# Designing a minibinder for ribosomal protein uS9

The target is small ribosomal subunit protein uS9 from Gammaproteobacteria.

Target sequence: MAKKLEQSLGTGRRKSSSARVFLRPGKGSITVNDRSLDNFFGRETDRMVVMQPLVLLDVVNKFDILATIKGGGTTGQAGALRHGITRALIKYEKEQEGSENGYGSWHKALKTAGFVTRDPREVERKKVGRHKARKNIQFSKR

Starting binder, our first reference: MVEKLLKYLRERFKVKLVYESKNIRAFRLRDKNDNVVGIVQLVPDKGKYDVEIMFFEDGKHYTKRFEIEQ

Folding the sequences together gives this model.
Amino acid sequence: MAKKLEQSLGTGRRKSSSARVFLRPGKGSITVNDRSLDNFFGRETDRMVVMQPLVLLDVVNKFDILATIKGGGTTGQAGALRHGITRALIKYEKEQEGSENGYGSWHKALKTAGFVTRDPREVERKKVGRHKARKNIQFSKR
Amino acid sequence: MVEKLLKYLRERFKVKLVYESKNIRAFRLRDKNDNVVGIVQLVPDKGKYDVEIMFFEDGKHYTKRFEIEQ
Repeated sequence: MAKKLEQSLGTGRRKSSSARVFLRPGKGSITVNDRSLDNFFGRETDRMVVMQPLVLLDVVNKFDILATIKGGGTTGQAGALRHGITRALIKYEKEQEGSENGYGSWHKALKTAGFVTRDPREVERKKVGRHKARKNIQFSKR
Repeated sequence: MVEKLLKYLRERFKVKLVYESKNIRAFRLRDKNDNVVGIVQLVPDKGKYDVEIMFFEDGKHYTKRFEIEQ
């Protein structure tokens, strides 16, 4: 447990994959099993998944992340890492604000995005036959 | 094609570039009430971009991926 403000520990899981994430203030480096993010995940979609929580909070350049991942295939590993990063960010926010009341703005945004729960998948791609999936009713409704 | 996509998004959302490197350009989308409602990631690939647009709603998200020309 990181009692210092220098590092927060988060764990994540997806299918048979697990990730331990150590997050500290820094310049945006991400190391996975002693390899860079780009080296560890050859598939760009997996790298995109990992980056999602950092992009959402606008903190990509604010933290260095050290992660260890074991088990599963690369897609599950990317999901586990995303989950672990999300939980590390929440823990970091909580320690920065002290024990105010439990939910900070990062926690709420990550929860609204569905990154806090272990397997929050919801798929909208099946509407492609209408050519509306990308221009899709979801954001026009908002 | 990137400019056309960004113009489309800016007509509908507050769009902020949150990260840019050789390997990725990433944007955050907010609605008019400043709620974060989505993200966009662009990854260059041989004269094209692989694009991910993700939108959020009530603890769920959906993602669309496609290619556009640079």

All structures and binding effects described here are computed predictions, not measurements.

## 1. E57I and K60S

The binder's E57 grazes target T112, and its K60 rests against target E122. What happens when E57I and K60S remove both charges?

Predicted binding is about the same, so the reference stays. I57 remains peripheral, while S60 forms a backbone hydrogen bond with target T112. Neither charge appears essential.

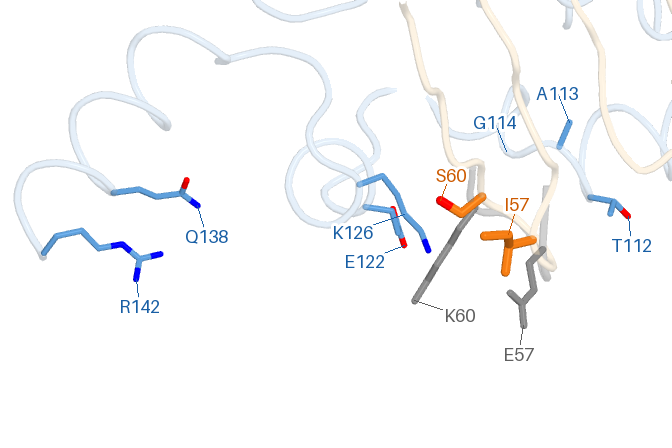
E57I and K60S near target T112, E122 and K126, with old side chains gray, new ones orange and target residues blue. In every panel, a dashed line is a polar contact in that particular model; the discussion ignores those that don't recur across predictions.

## 2. V18R and G59S

Binder V18 touches target V55 and D58, and loop residue G59 bonds backbone to backbone with target T112. How do V18R and G59S fare?

Predicted binding is far weaker. R18 forms a salt bridge with D58 but leaves V55, and binder K16 loses its own bridge as the pose shifts. S59 keeps the T112 bond and adds one to target K111's backbone. The new polar contacts probably cannot repay the lost packing.

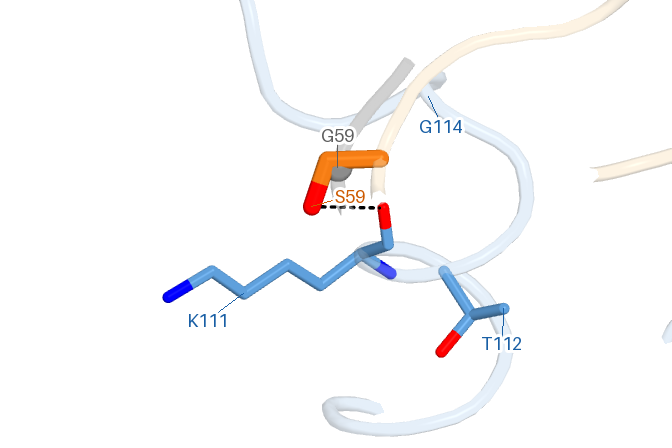
G59S beside target K111, T112 and G114.

## 3. Q41E and H61Q

Binder Q41 touches target M48 and hydrogen-bonds to its backbone; binder H61 bonds to the backbone of target A113 and leans on F115. What do Q41E and H61Q do?

This variant is expected to be a weaker binder. E41 bonds to target Q52 instead, while Q61 keeps the A113 bond but trades F115 for P120. Glutamate may be costly beside nonpolar M48, though the mutations are not separated here.

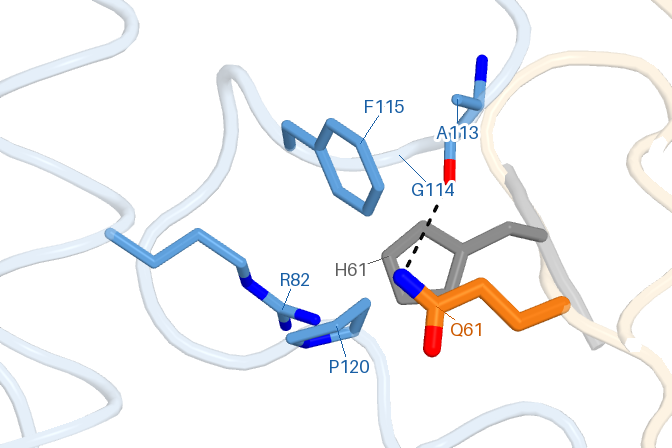
H61Q among target A113, F115 and P120.

## 4. A26M and V43L

On neighboring binder strands, A26 touches target V55, and V43 touches target E44 and M48. How does the extra bulk of A26M and V43L play out?

Predicted binding is stronger, and this becomes the reference. The pose shifts, with M26 reaching target M48, M51, Q52 and V55, L43 keeping E44, and binder I24 gaining E44 and M48. Flexible methionine plausibly covers a largely nonpolar helical surface that alanine cannot span.

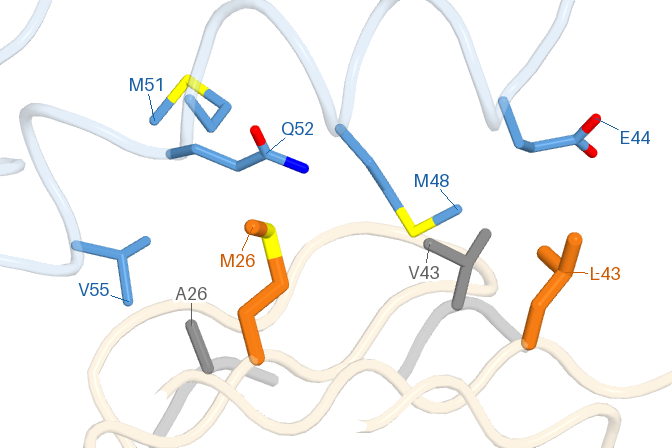
A26M and V43L against target E44, M48, M51, Q52 and V55.

## 5. F27H and H61T

Binder F27 only brushes target V55, while H61 still engages target A113 and F115. What follows from F27H and H61T?

Predicted binding is much weaker. H27 has no lasting contact. T61 keeps the A113 bond, but both it and binder M54 lose F115. Threonine may be too short, or replacing F27 may unsettle the binder's fold.

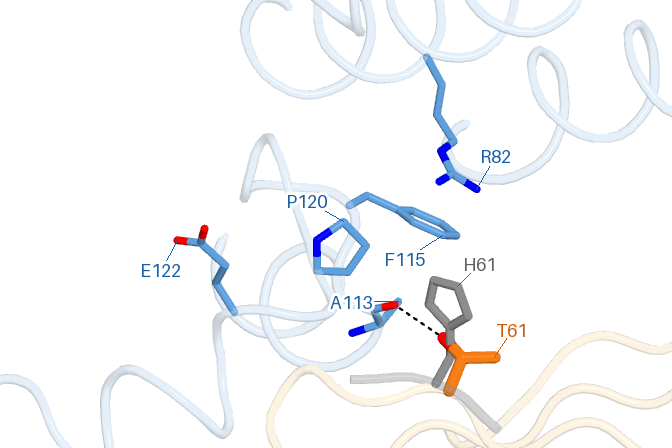
H61T near target R82, A113 and F115.

## 6. R28K and H61Y

Binder R28 touches target L56 and forms a salt bridge with D58. What if R28K accompanies H61Y, which replaces the histidine facing target A113 and F115?

Predicted binding hardly changes, and the reference stands. K28 loses the bridge, while Y61 hydrogen-bonds to target R82 and lies against R82, F115 and P120. A gain may be offsetting a loss.

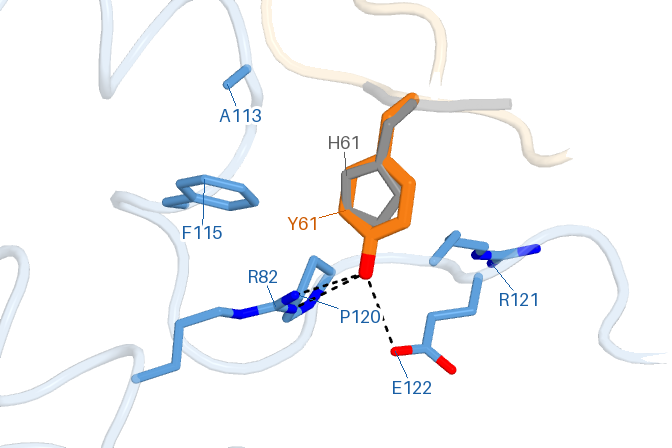
H61Y near target R82, F115 and P120, with the old binder overlaid on the new pose.

## 7. H61Q and E67Q

Binder E67 has no steady partner, unlike H61 at target A113 and F115. How does H61Q fare when paired with E67Q?

The variant is expected to be a stronger binder and becomes the reference. Q61 keeps the A113 bond without F115, and Q67 skims target R142. Elsewhere, binder Y8 and F13 gain target I137, and Y8 bonds to the backbone of target Q138. These distant gains may explain it. H61Q also appeared in variant 3, so its company evidently matters.

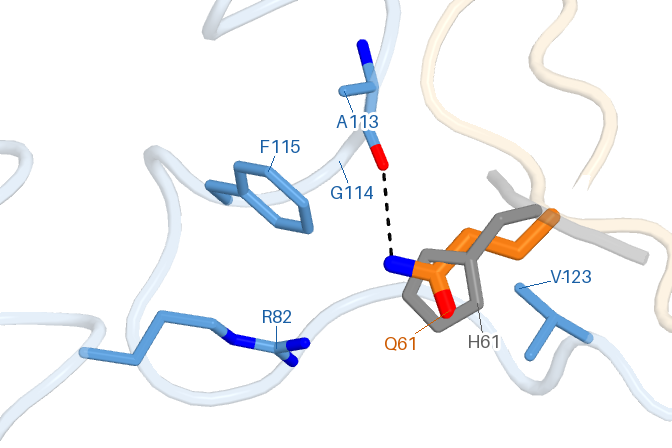
H61Q near target A113 and F115, with the old binder overlaid on the new pose.

## 8. Y8W and Q61M

Y8, on the binder's helix, touches target I137 and F139 and bonds to Q138; binder Q61 bonds to target A113. What would you expect from Y8W and Q61M?

Predicted binding is far weaker. W8 loses steady contact, and M61 merely grazes A113. Both hydrogen bonds to the target's backbone disappear, and either loss could contribute.

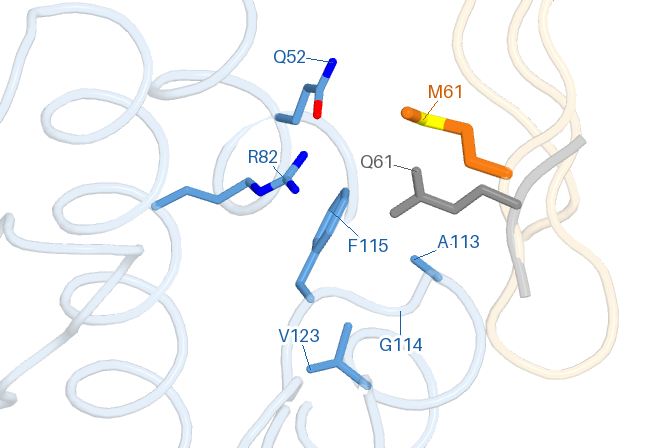
Q61M beside target A113, G114 and F115.

## 9. F13Y and M26S

Binder F13 touches target I137, and M26 spans target M48, M51, Q52 and V55. Do the hydroxyls of F13Y and M26S help or hurt?

The result is expected to be a much weaker binder. Y13 loses steady contact, and S26 reaches only V55. Uncovering the nonpolar helical patch is a likely cost.

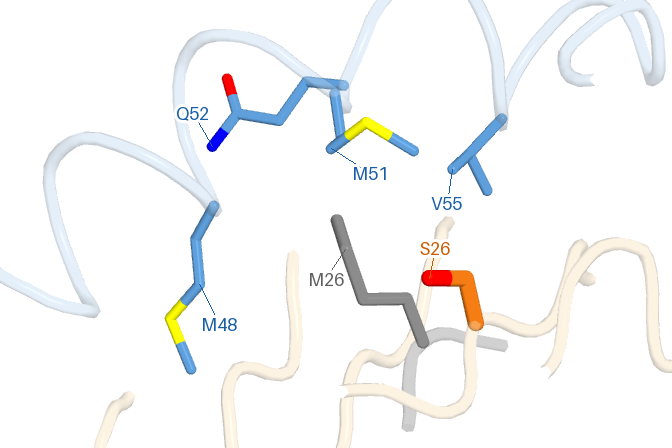
M26S facing target M48, M51, Q52 and V55.

## 10. R12E and V18L

Binder R12 brushes target I137, while V18 sits against target V55 and D58. What comes of R12E and V18L?

Predicted binding is essentially unchanged, and neither mutation is kept. Although the pose shifts, L18 retains both partners, and E12 only skims target H131 and A133. Leucine seems an adequate substitute for valine.

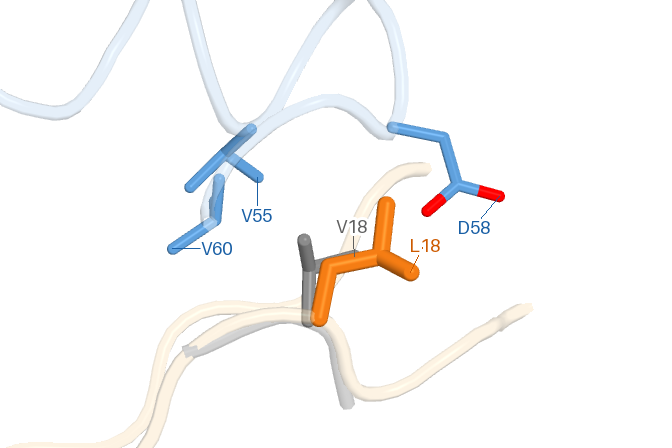
V18L near target V55, D58 and V60.

## 11. M26A and Q61S

Binder M26 covers the target patch from M48 to V55, and Q61 bonds to target A113. What happens when M26A and Q61S shorten both?

Predicted binding is far weaker. A26 retains only V55, and S61 loses the hydrogen bond. Together with variants 4 and 9, this suggests that reach matters at position 26, although it never changes alone.

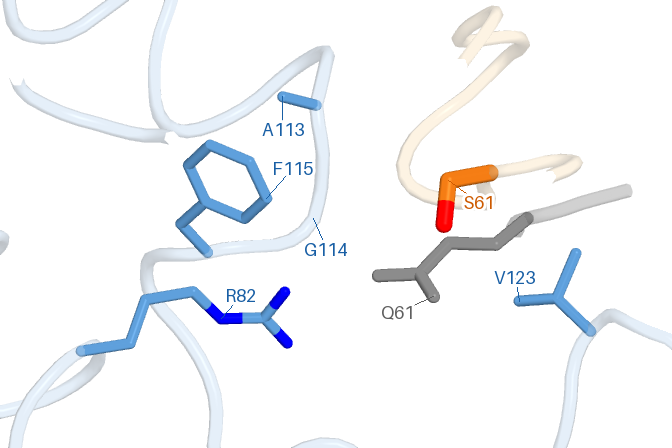
Q61S beside target A113, G114 and F115.

## 12. K48R and Y62E

Binder K48 has no steady contact, and Y62 lightly touches target R125, V128 and G129. Where do K48R and Y62E lead?

Predicted binding stays level, and the reference remains. R48 finds no partner, while E62 forms a salt bridge with target R130. That gain may be cancelled elsewhere, as binder Y8 loses its bond to target Q138 and binder F13 leaves target I137.

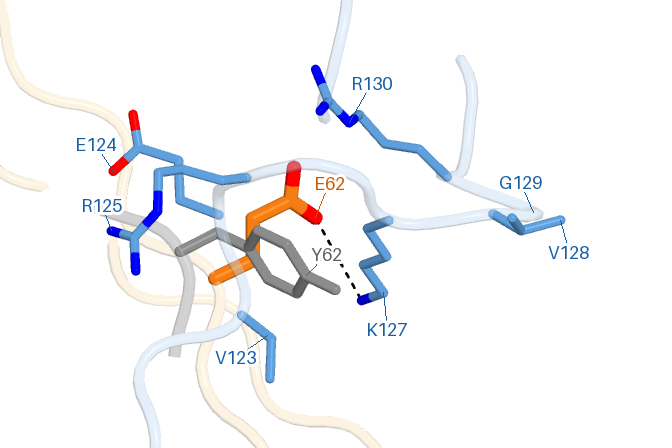
Y62E near target R125, V128 and R130.

## 13. F56Y and Y62W

Binder F56 nestles among target L56, T112, A113 and F115, while Y62 skirts the target loop around R125. How do F56Y and Y62W compare?

They are expected to make a far weaker binder. The pose shifts, Y56 loses F115, and W62 has no stable contact. A hydroxyl may suit this mostly nonpolar site poorly, but the tryptophan could also be responsible.

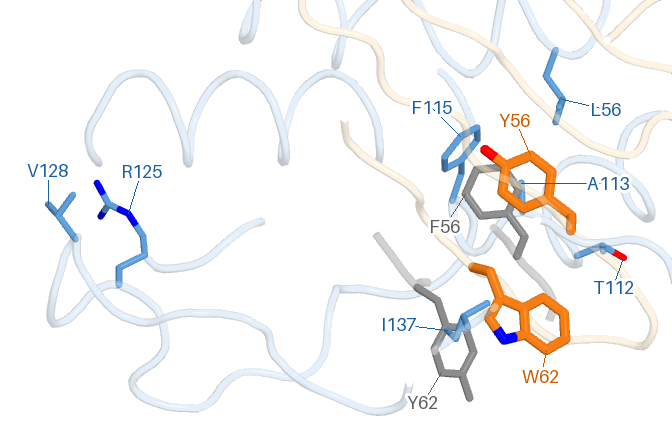
F56Y and Y62W with target L56, A113, F115 and R125.

## 14. K60R and K64Y

Binder K60 grazes target T112 and V123, and K64, on the same strand, has no steady partner. What do K60R and K64Y bring?

Predicted binding is stronger, making this the reference. R60 just brushes T112, Y64 skims target H131 and A133, and binder Y8 loses target I137. These contacts do not explain the gain.

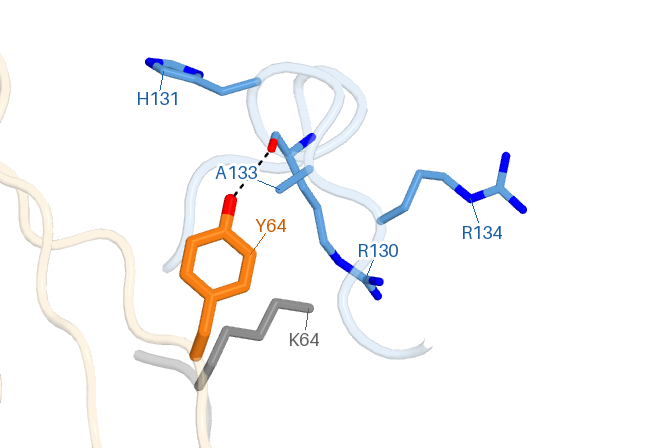
K64Y near target H131 and A133.

## 15. E57I and Y62W

Binder E57 lightly touches target T112, and Y62 now lacks a steady contact. What happens with E57I and Y62W together?

Predicted binding is much weaker. I57 still grazes T112 and W62 rests against target R125, but the pose shifts and binder I39 loses target V55. Since E57I was tolerated in variant 1 and Y62W also featured in variant 13, suspicion falls on the bulky tryptophan.

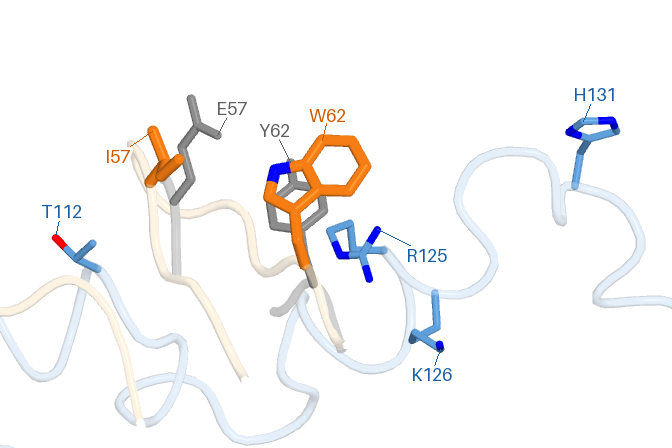
E57I and Y62W near target T112, R125 and K126.

## 16. I39S and R60Y

Binder I39 lies against target Q52, V55 and L56, while R60 brushes target T112. What is the effect of I39S and R60Y?

The variant is expected to be a far weaker binder. Its pose is too uncertain for contacts to be read. Putting small, polar serine against a largely hydrophobic surface is a plausible cause, though R60Y may contribute.

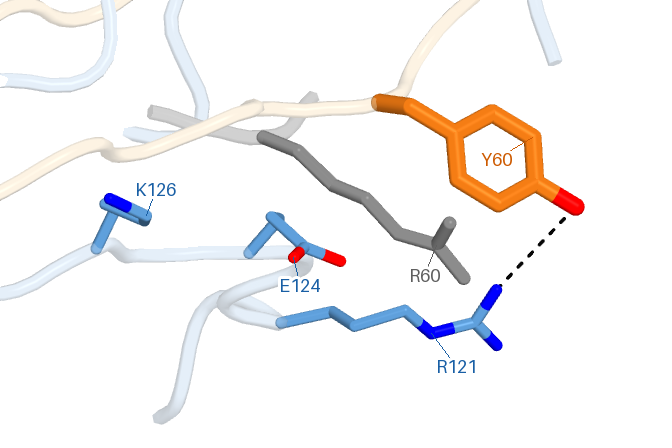
R60Y with target R121, E124 and K126.

## What the target wants

The best design is variant 14, which carries A26M, V43L, K60R, H61Q, K64Y and E67Q. Its predicted binding is far stronger than the starting binder's, and its interface is modelled with confidence.

Final sequence: MVEKLLKYLRERFKVKLVYESKNIRMFRLRDKNDNVVGIVQLLPDKGKYDVEIMFFEDGRQYTYRFQIEQ

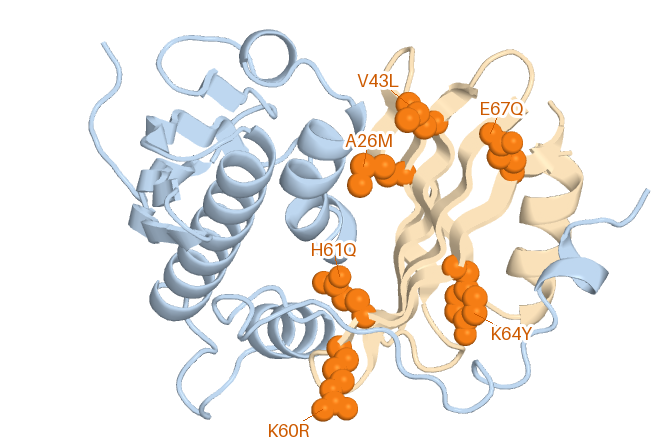
The final complex, with the target pale blue, the binder pale orange and the mutated side chains as orange spheres.

The predictions favor a hydrophobic sheet face laid over target M48, M51, V55 and L56. On the binder, that means a long nonpolar side chain at 26, isoleucine at 39, valine or leucine at 18, and phenylalanine at 56 reaching target F115.

Around this core, they favor binder K16 and R28 pairing with target D58, and binder G59 bonding to the backbone of target T112. Position 61 seems to suit a polar side chain with some reach, such as glutamine bonding to target A113, while binder Y8 covers target Q138 and F139.

Because mutations come in pairs, individual preferences remain inferences. With that caution, the predictions argue against small residues at binder positions 26, 39 and 61, methionine at 61, tryptophan at 8 or 62, and added charge or polarity at 18, 41 or 56.